The target was a carboxypeptidase regulatory-like domain-containing protein from Betaproteobacteria.

Target sequence: MIAAAIAASSLALSLNAFATPASHLPPIHRQGEVSYLSGGVGLSESDAIRHVAKAYPLELEFVLKAKPKAEYLANVKVQIKNAHDKTMLKTTATGPFLLAKLPAGKYTVIANREGMVRHRQVEIAASGHRRVVFEWTS

Starting nanobody, numbered sequentially along the chain: QVQLQESGGGLVQAGGSLRLSCAASGTTSGISNMGWYRQAPGKERELVAGISDEEITFYADSVKSRFTISRDNAKNTVYLQMNSLKPEDTAVYYCAALRGGPGRYDYWGQGTQVTVSS

Here is the predicted structure of the unmutated complex.
């Protein structure tokens, strides 16, 4: 086979220039005062979410501490409660990321993976970004 | 521009192993996620395994425990160790890499054929 064909494939080139911007973001949903998106299964969706994460007050990530390397988890059940124990969001994260816009205040974030529950307290300011990583070992 | 060069495909009997490699060259700064997709005849291309620049991995359920992805950031190379291969793993395997920043780009290799015979 021809070196030229390989060169054309190296160009392949034009594929290079066709990368798929923001179009890979998962849809935005709303529950009451909270807008959120979740996803990140796949290289492009994961990358797209990570690029917009700073625009959200809250970023949740879900990870299994596995060997030899950590793994992203999906299907974690998420509940976010405000300081008055009111549920602001209850959903299942469809991938390893969940980004949420919610009012400033103090919150408890509850992540439940297959019955293994983790809690984190976070304070959301009027501006800025909080990244919370939930880890499980098995 | 980023070029991806794949190697390691071929014909193997069920139960066997193959190791795929994919080296990225060119303007490689800013590459974030790398990984492998596959496409069997008549099927949609699917993610097989991915690895972030923080080396956090993802695997399709159909390959978990049998395939292991790794990356050598110094060489901008990603590897896929495929063990316990099954006929349903037969596909063209494509390396993919993402470079972040404005206008983010997906780069793809030419594909390498993996054929698993019974």
């Amino acid at each position: 086979m021809i070196a030229a064909a390989i060169a054309a494939s190296s160009l392949a080139l034009s594929l290079n220039a066709f990368a798929t911007p923001a179009s890979h973001l998962p849809p935005i949903h709303r529950q009451g005062e909270v807008s959120y998106l979740s996803g990140g299964v796949g290289l492009s969706e994961s990358d797209a979410i990570r690029h917009v994460a700073k625009a959200y007050p809250l970023e949740l990530e879900f990870v299994l501490k596995a060997k030899p390397k950590a793994e992203y988890l999906a299907n974690v059940k998420v509940q976010i409660k405000n300081a008055h124990d009111k549920t602001m969001l209850k959903t299942t994260a469809t991938g390893p990321f969940l980004l949420a816009k919610l009012p400033a205040g103090k919150y408890t974030v509850i992540a439940n993976r297959e019955g293994m529950v983790r809690h984190r307290q976070v304070e959301i300011a009027a501006s800025g970004h909080r990244r919370v990583v939930f880890e499980w070992t098995s | 521009q980023v070029q991806l060069q794949e190697s390691g495909g071929g014909l193997v009997q069920a139960g066997g192993s193959l190791r795929l490699s994919c080296a990225a060259s060119g303007t490689t700064s800013g590459i974030s996620n790398m990984g492998w997709y596959r496409q069997a005849p008549g099927k949609e291309r699917e993610l097989v395994a991915g690895i972030s620049d923080e080396e956090i991995t993802f695997y399709a359920d159909s390959v978990k425990s049998r395939f292991t992805i790794s990356r050598d950031n110094a060489k901008n190379t990603v590897y896929l160790q495929m063990n316990s291969l099954k006929p349903e793993d037969t596909a063209v395997y494509y390396c993919a890499a993402l470079r972040g920043g404005p206008g983010r780009y997906d780069y793809w290799g030419q594909g390498t054929q993996v054929t698993v015979s019974s």

All structures, and the effect of every mutation, were inferred by computational prediction rather than measured.

When Thr57Val and Gly100Ser were made in the starting binder, recognition of the target was predicted to improve. In CDR2, Val57 kept the main-chain hydrogen bonds to target Ala70 and Tyr72 and the packing against Lys69, exchanging threonine's additional bond to Ala70 for contact with Glu71. In CDR3, where glycine had only grazed the target, Ser100 formed a hydrogen bond to its helical Asp47. Either mutation could have supplied the gain. This mutant became the reference, the best design so far and the basis for further mutation.

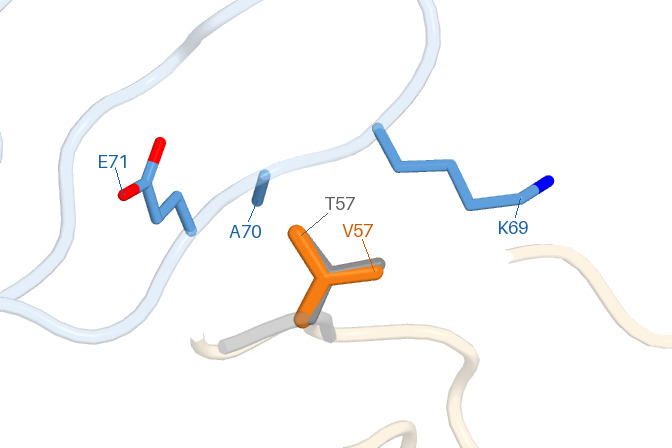
Thr57Val beside target Lys69, Ala70 and Glu71, with the old side chain gray, the new one orange and target residues blue. The close-ups each come from a single predicted structure, whose polar contacts are dashed; some don't hold up in repeat predictions, and the text doesn't count them.

For the Glu55Gly mutant, binding was expected to be weaker than the reference's. Glu55 in CDR2 had lain against target Lys69 and formed a salt bridge with it, whereas glycine scarcely reached that loop. The loss of both charge pairing and packing was the likely cost, and the mutation was dropped.

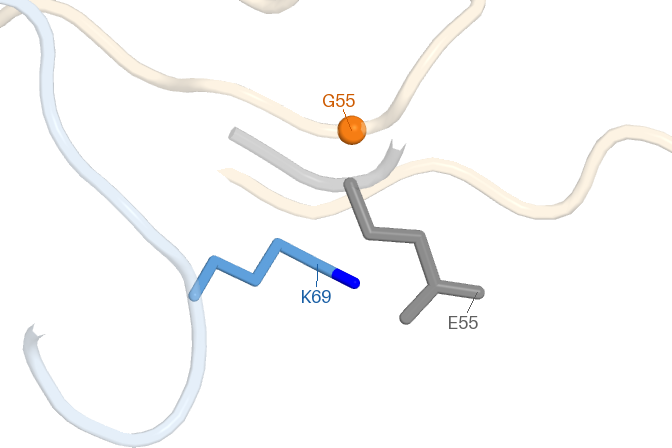
Glu55Gly beside target Lys69.

Asn33Ile with the reversion Val57Thr made the nanobody a far looser binder in the prediction. In CDR1, Ile33 lay against target Leu43, Ser46 and Asp47 but lacked asparagine's hydrogen bond to the Leu43 backbone, while Thr57 resumed its original contacts. The binder shifted, gaining contacts through Leu47, Glu54 and Phe58 but losing the Ser100 hydrogen bond and Arg104 salt bridge to target Asp47. That rearrangement may have mattered more than either local change, and neither mutation was kept.

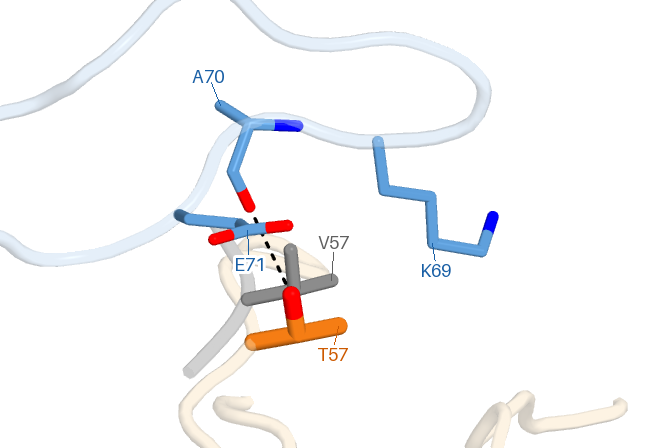
Val57Thr beside target Lys69, Ala70 and Glu71.

Following Glu54Lys, the modelled complex showed essentially unchanged binding. Glu54 in CDR2 had made only marginal contact with target Arg50, and lysine placed a like charge nearby. A flexible side chain on the fringe of an interface can presumably accommodate such repulsion. The reference retained glutamate.

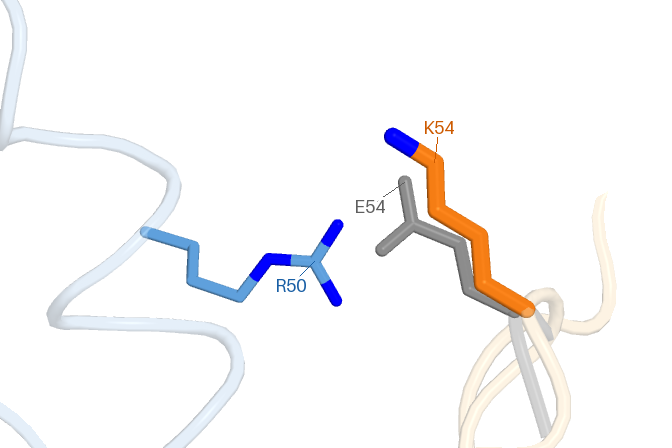
Glu54Lys near target Arg50.

With Ser52Asn and Glu55Asp, both in CDR2, the binder was predicted to hold the target more avidly. Ser52 had hardly reached target Tyr72, but the longer asparagine formed a hydrogen bond to it. Asp55 preserved the packing and salt bridge with target Lys69 on a shorter side chain. The new bond was the more visible explanation, although the two effects were not separated. Both mutations entered the reference.

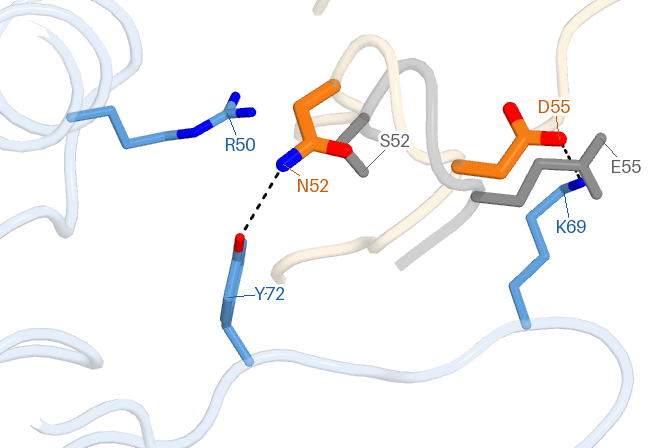
Glu55Asp and Ser52Asn with target Arg50, Lys69 and Tyr72.

Leu98Val strengthened predicted binding to the target. In the reference, this CDR3 leucine had rested against target Asp47 alone, whereas valine met Leu43, Ser44 and Asp47. Binder Ser32 also gained a hydrogen bond to target Asp47, and framework Leu47 gained contact with target Leu43. The compact, branched side chain apparently let the target helix seat more snugly, and it was carried forward.

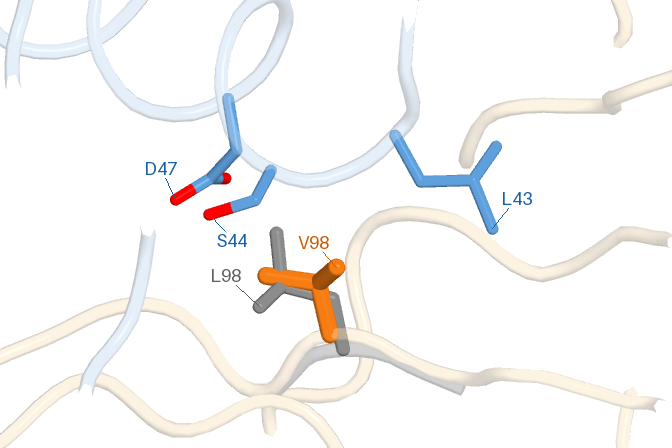
Leu98Val against target Leu43, Ser44 and Asp47.

When Asp106Thr was made, computed recognition of the target continued much as before. This CDR3 position lost its hydrogen bond to target Ser44 but kept its main-chain bond to Thr20. The Ser44 bond therefore seemed to contribute little, as often happens where water can replace a polar partner. The reference stayed as it was.

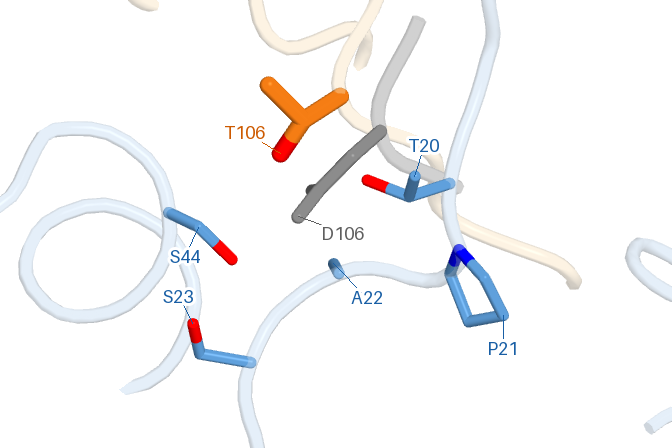
Asp106Thr with target Thr20 to Ser23 and Ser44.

For the mutant carrying Asn33Ile and Asp106Glu, expected binding was on par with the reference's. Ile33 still touched target Leu43 without bonding to its backbone, and Glu106 kept the bond to target Thr20 while losing that to Ser44. Isoleucine was thus tolerable at position 33 in this setting, which suggested that its earlier setback had depended on the accompanying Val57Thr or on the older reference. Neither mutation was adopted.

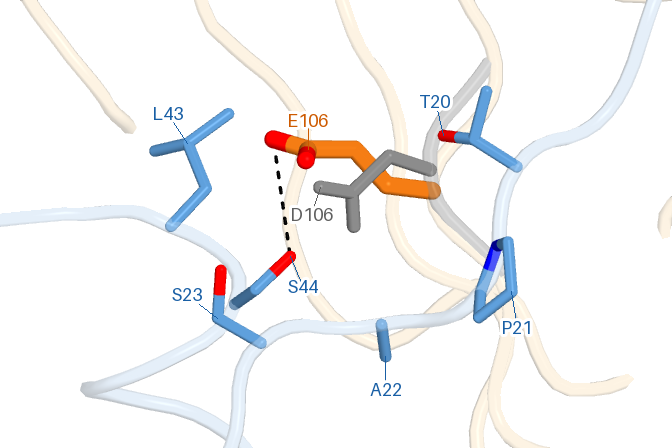
Asp106Glu with target Thr20 to Ser23, Leu43 and Ser44.

Ser32Asn and Asn33Gly, neighbours in CDR1, gave a binder predicted to be looser than the reference. Asn32 maintained the hydrogen bond to target Asp47, but Gly33 surrendered the bond and nearly all the contact with target Leu43. The binder moved, parting its Leu47 from target Leu43 and its Val98 from target Ser44. Removing the side chain at position 33 plausibly left the helix unsupported, though that change was not tested alone. The pair was discarded.

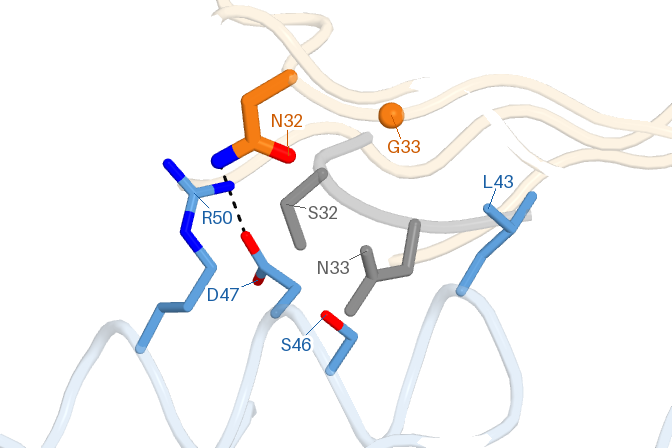
Asn33Gly and Ser32Asn beside target Leu43, Ser46, Asp47 and Arg50.

Following Tyr105Phe and Asp106Ser in CDR3, the complex showed about the same computed binding. Tyrosine had covered target Ala19, Thr20 and Pro21, whereas phenylalanine touched only Thr20. Ser106 lost the bond to target Ser44 but preserved the main-chain bond to Thr20, which may have sufficed to hold this segment. The reference was retained.

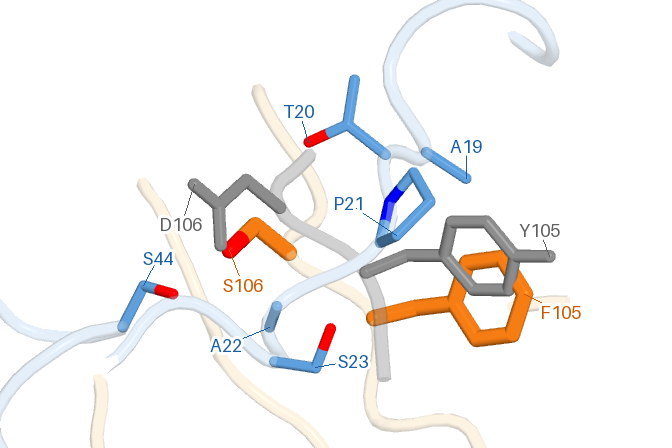
Asp106Ser and Tyr105Phe with target Ala19 to Ser23 and Ser44.

With Phe58Leu, the binder was expected to engage the target much as before. Leucine at this CDR2 position kept the contacts with target Val41 and Tyr72 and added one with Pro96. Hydrophobic bulk appeared sufficient without an aromatic ring, but the extra contact brought no clear benefit, and Phe58 stayed.

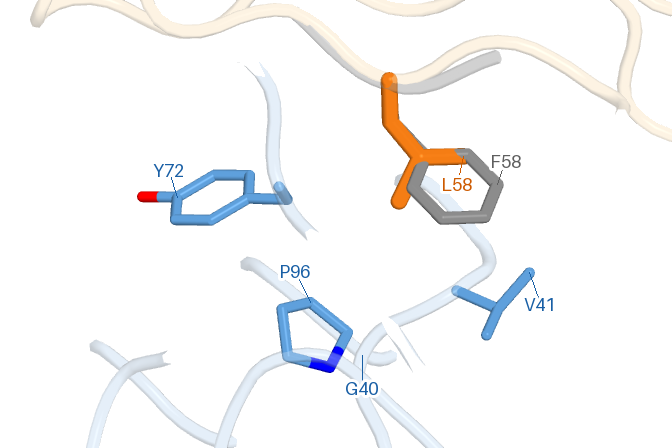
Phe58Leu among target Gly40, Val41, Tyr72 and Pro96.

Tyr105Phe on its own left predicted binding effectively unchanged. The ring's contacts narrowed from target Ala19, Thr20 and Pro21 to Ala19 alone. Neither the hydroxyl nor the ring's exact footprint on this loop seemed important, and the mutation was not taken up.

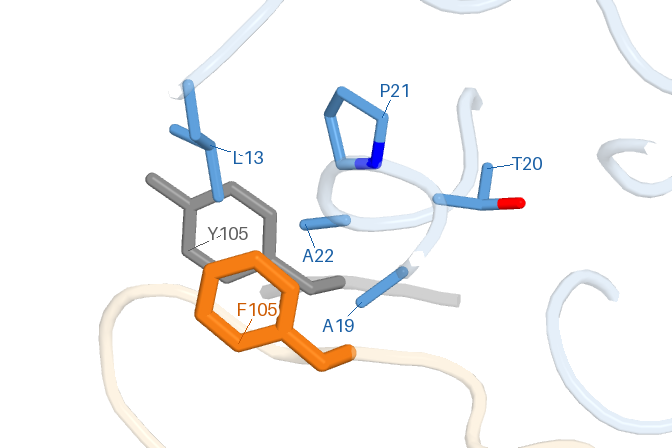
Tyr105Phe with target Leu13 and Ala19 to Ala22.

When Ile56Met and Ala96Ser were introduced, recognition was predicted to remain about the same. Met56 in CDR2 still lay against target Ala70 and Tyr72 and traded Glu71 for Val63, apparently an even exchange. At the base of CDR3, serine, like alanine before it, only brushed target Leu43. Neither mutation was carried forward.

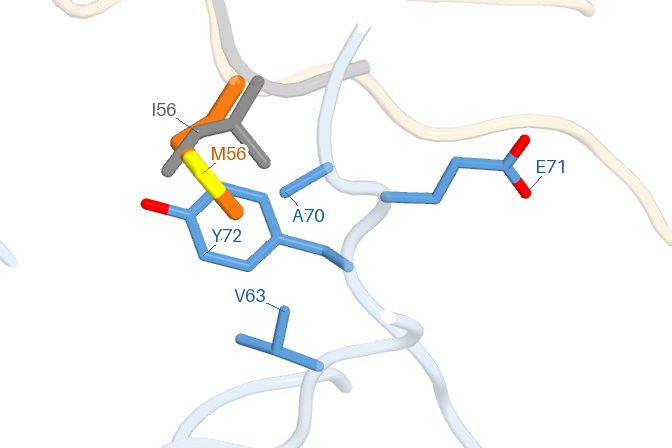
Ile56Met with target Val63, Ala70, Glu71 and Tyr72.

For the mutant combining Asn33Arg and Gly50Arg, binding was expected to be far weaker than the reference's. The binder could not be placed reliably, so its new contacts were unknown. Previously, Asn33 had bonded to target Leu43 and Gly50 in CDR2 had lain just within reach of it. Two long cationic side chains could have crowded this region or repelled the target's own Arg50. Both were rejected.

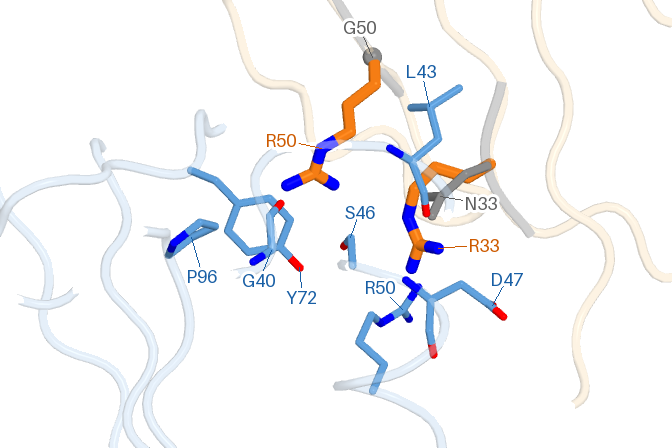
Asn33Arg and Gly50Arg laid onto the reference pose, with target Gly40, Leu43, Ser46, Asp47, Arg50, Tyr72 and Pro96.

Asn33Val with Ile51Lys produced a far looser binder by prediction. Val33 kept contact with target Leu43 but not the hydrogen bond. In CDR2, Ile51 had rested against target Lys69, and lysine now brought a second positive charge close to it. Binder Leu47 and Phe58 also lost contact with target Val41 and Tyr72, respectively. Repulsion at a packed position was a reasonable explanation, although valine may have shared the blame. The reference stood.

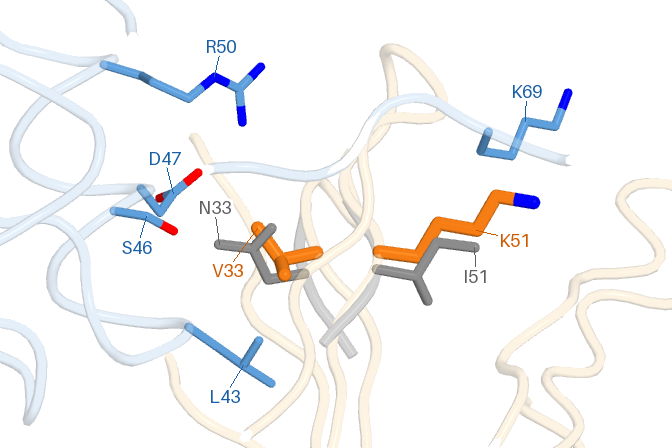
Asn33Val and Ile51Lys with target Leu43, Ser46, Asp47, Arg50 and Lys69.

Following Ile56Pro and Asp106Met, the modelled complex showed severely impaired binding. No dependable arrangement of the two chains emerged. Ile56 had lain along target Ala70 to Tyr72, and proline might have distorted the main-chain pairing of neighbouring Val57. Position 106, formerly bonded to target Thr20 and Ser44, had accepted several polar residues, but a penalty from nonpolar methionine could not be excluded. The mutant was set aside.

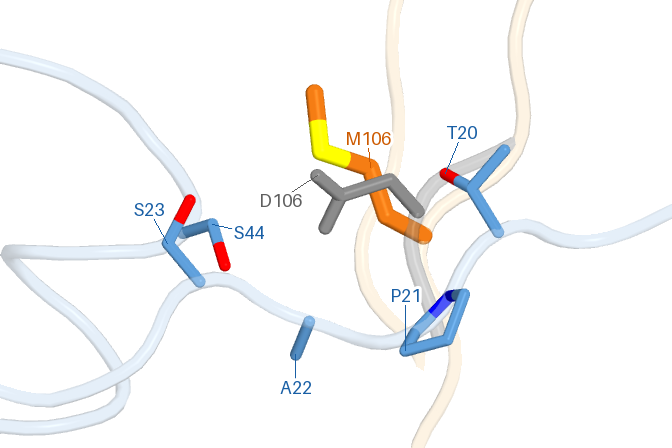
Asp106Met laid onto the reference pose, with target Thr20 to Ser23 and Ser44.

With Asn33Trp and the reversion Asn52Ser, the binder was predicted to hold the target far less avidly. Tryptophan spread across target Leu43, Ser46, Asp47 and Tyr72, but the hydrogen bonds from position 33 to Leu43 and from position 52 to Tyr72 disappeared. Binder Phe58 also left Tyr72, and Glu54 lost the salt bridge to target Arg50 that it made in this reference. The large ring may have displaced better interactions, compounding the reversion. Neither mutation was kept.

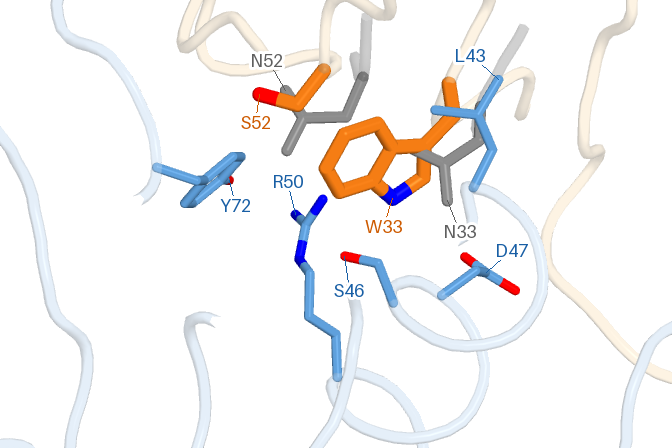
Asn33Trp and Asn52Ser with target Leu43, Ser46, Asp47, Arg50 and Tyr72.

The best design overall carried Ser52Asn, Glu55Asp, Thr57Val, Leu98Val and Gly100Ser. Its interface was modelled with confidence, and its predicted binding was far better than that of the starting nanobody.

Final sequence: QVQLQESGGGLVQAGGSLRLSCAASGTTSGISNMGWYRQAPGKERELVAGINDEDIVFYADSVKSRFTISRDNAKNTVYLQMNSLKPEDTAVYYCAAVRSGPGRYDYWGQGTQVTVSS

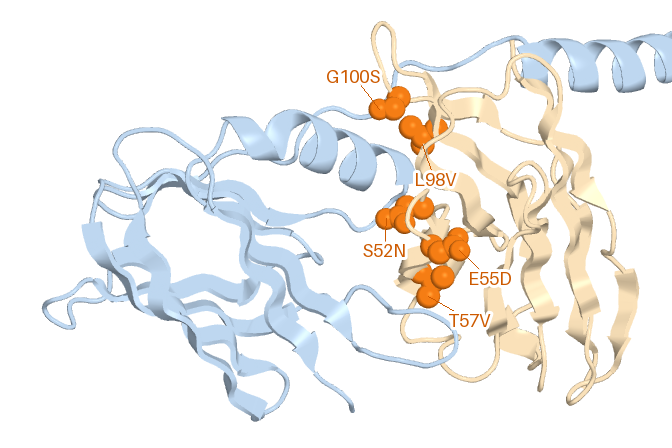
The final complex, with the target pale blue, the binder pale orange and the side chains that differ from the start as orange spheres.

The predictions favored a binder that fitted closely around the target helix running from Leu43 to His51. Binder Asn33, Tyr37, Leu47 and a compact Val98 surrounded target Leu43, while Ser32, Ser100 and Arg104 offered polar partners to target Asp47, and Asp53 and Glu54 paired with target Arg50. Among the gains, only that of Val98 was isolated.

Along the target loop from Lys69 to Tyr72, the favored binder had a nonpolar residue at 51, a hydrogen-bonding asparagine at 52, an acid at 55 and hydrophobic side chains at 56 to 58, with the main chain of 57 free to pair with the target. Positions 54, 58, 105 and 106 were more forgiving, the last accepting varied polar side chains while its backbone bond to target Thr20 persisted.

The predictions argued against removing the acid at 55. On the less certain evidence of paired mutations, they also disfavored glycine or very large residues at 33, arginine at 50, lysine at 51 and proline at 56. They favored side chains matched in size and charge to their surroundings over those that merely touched more of the target.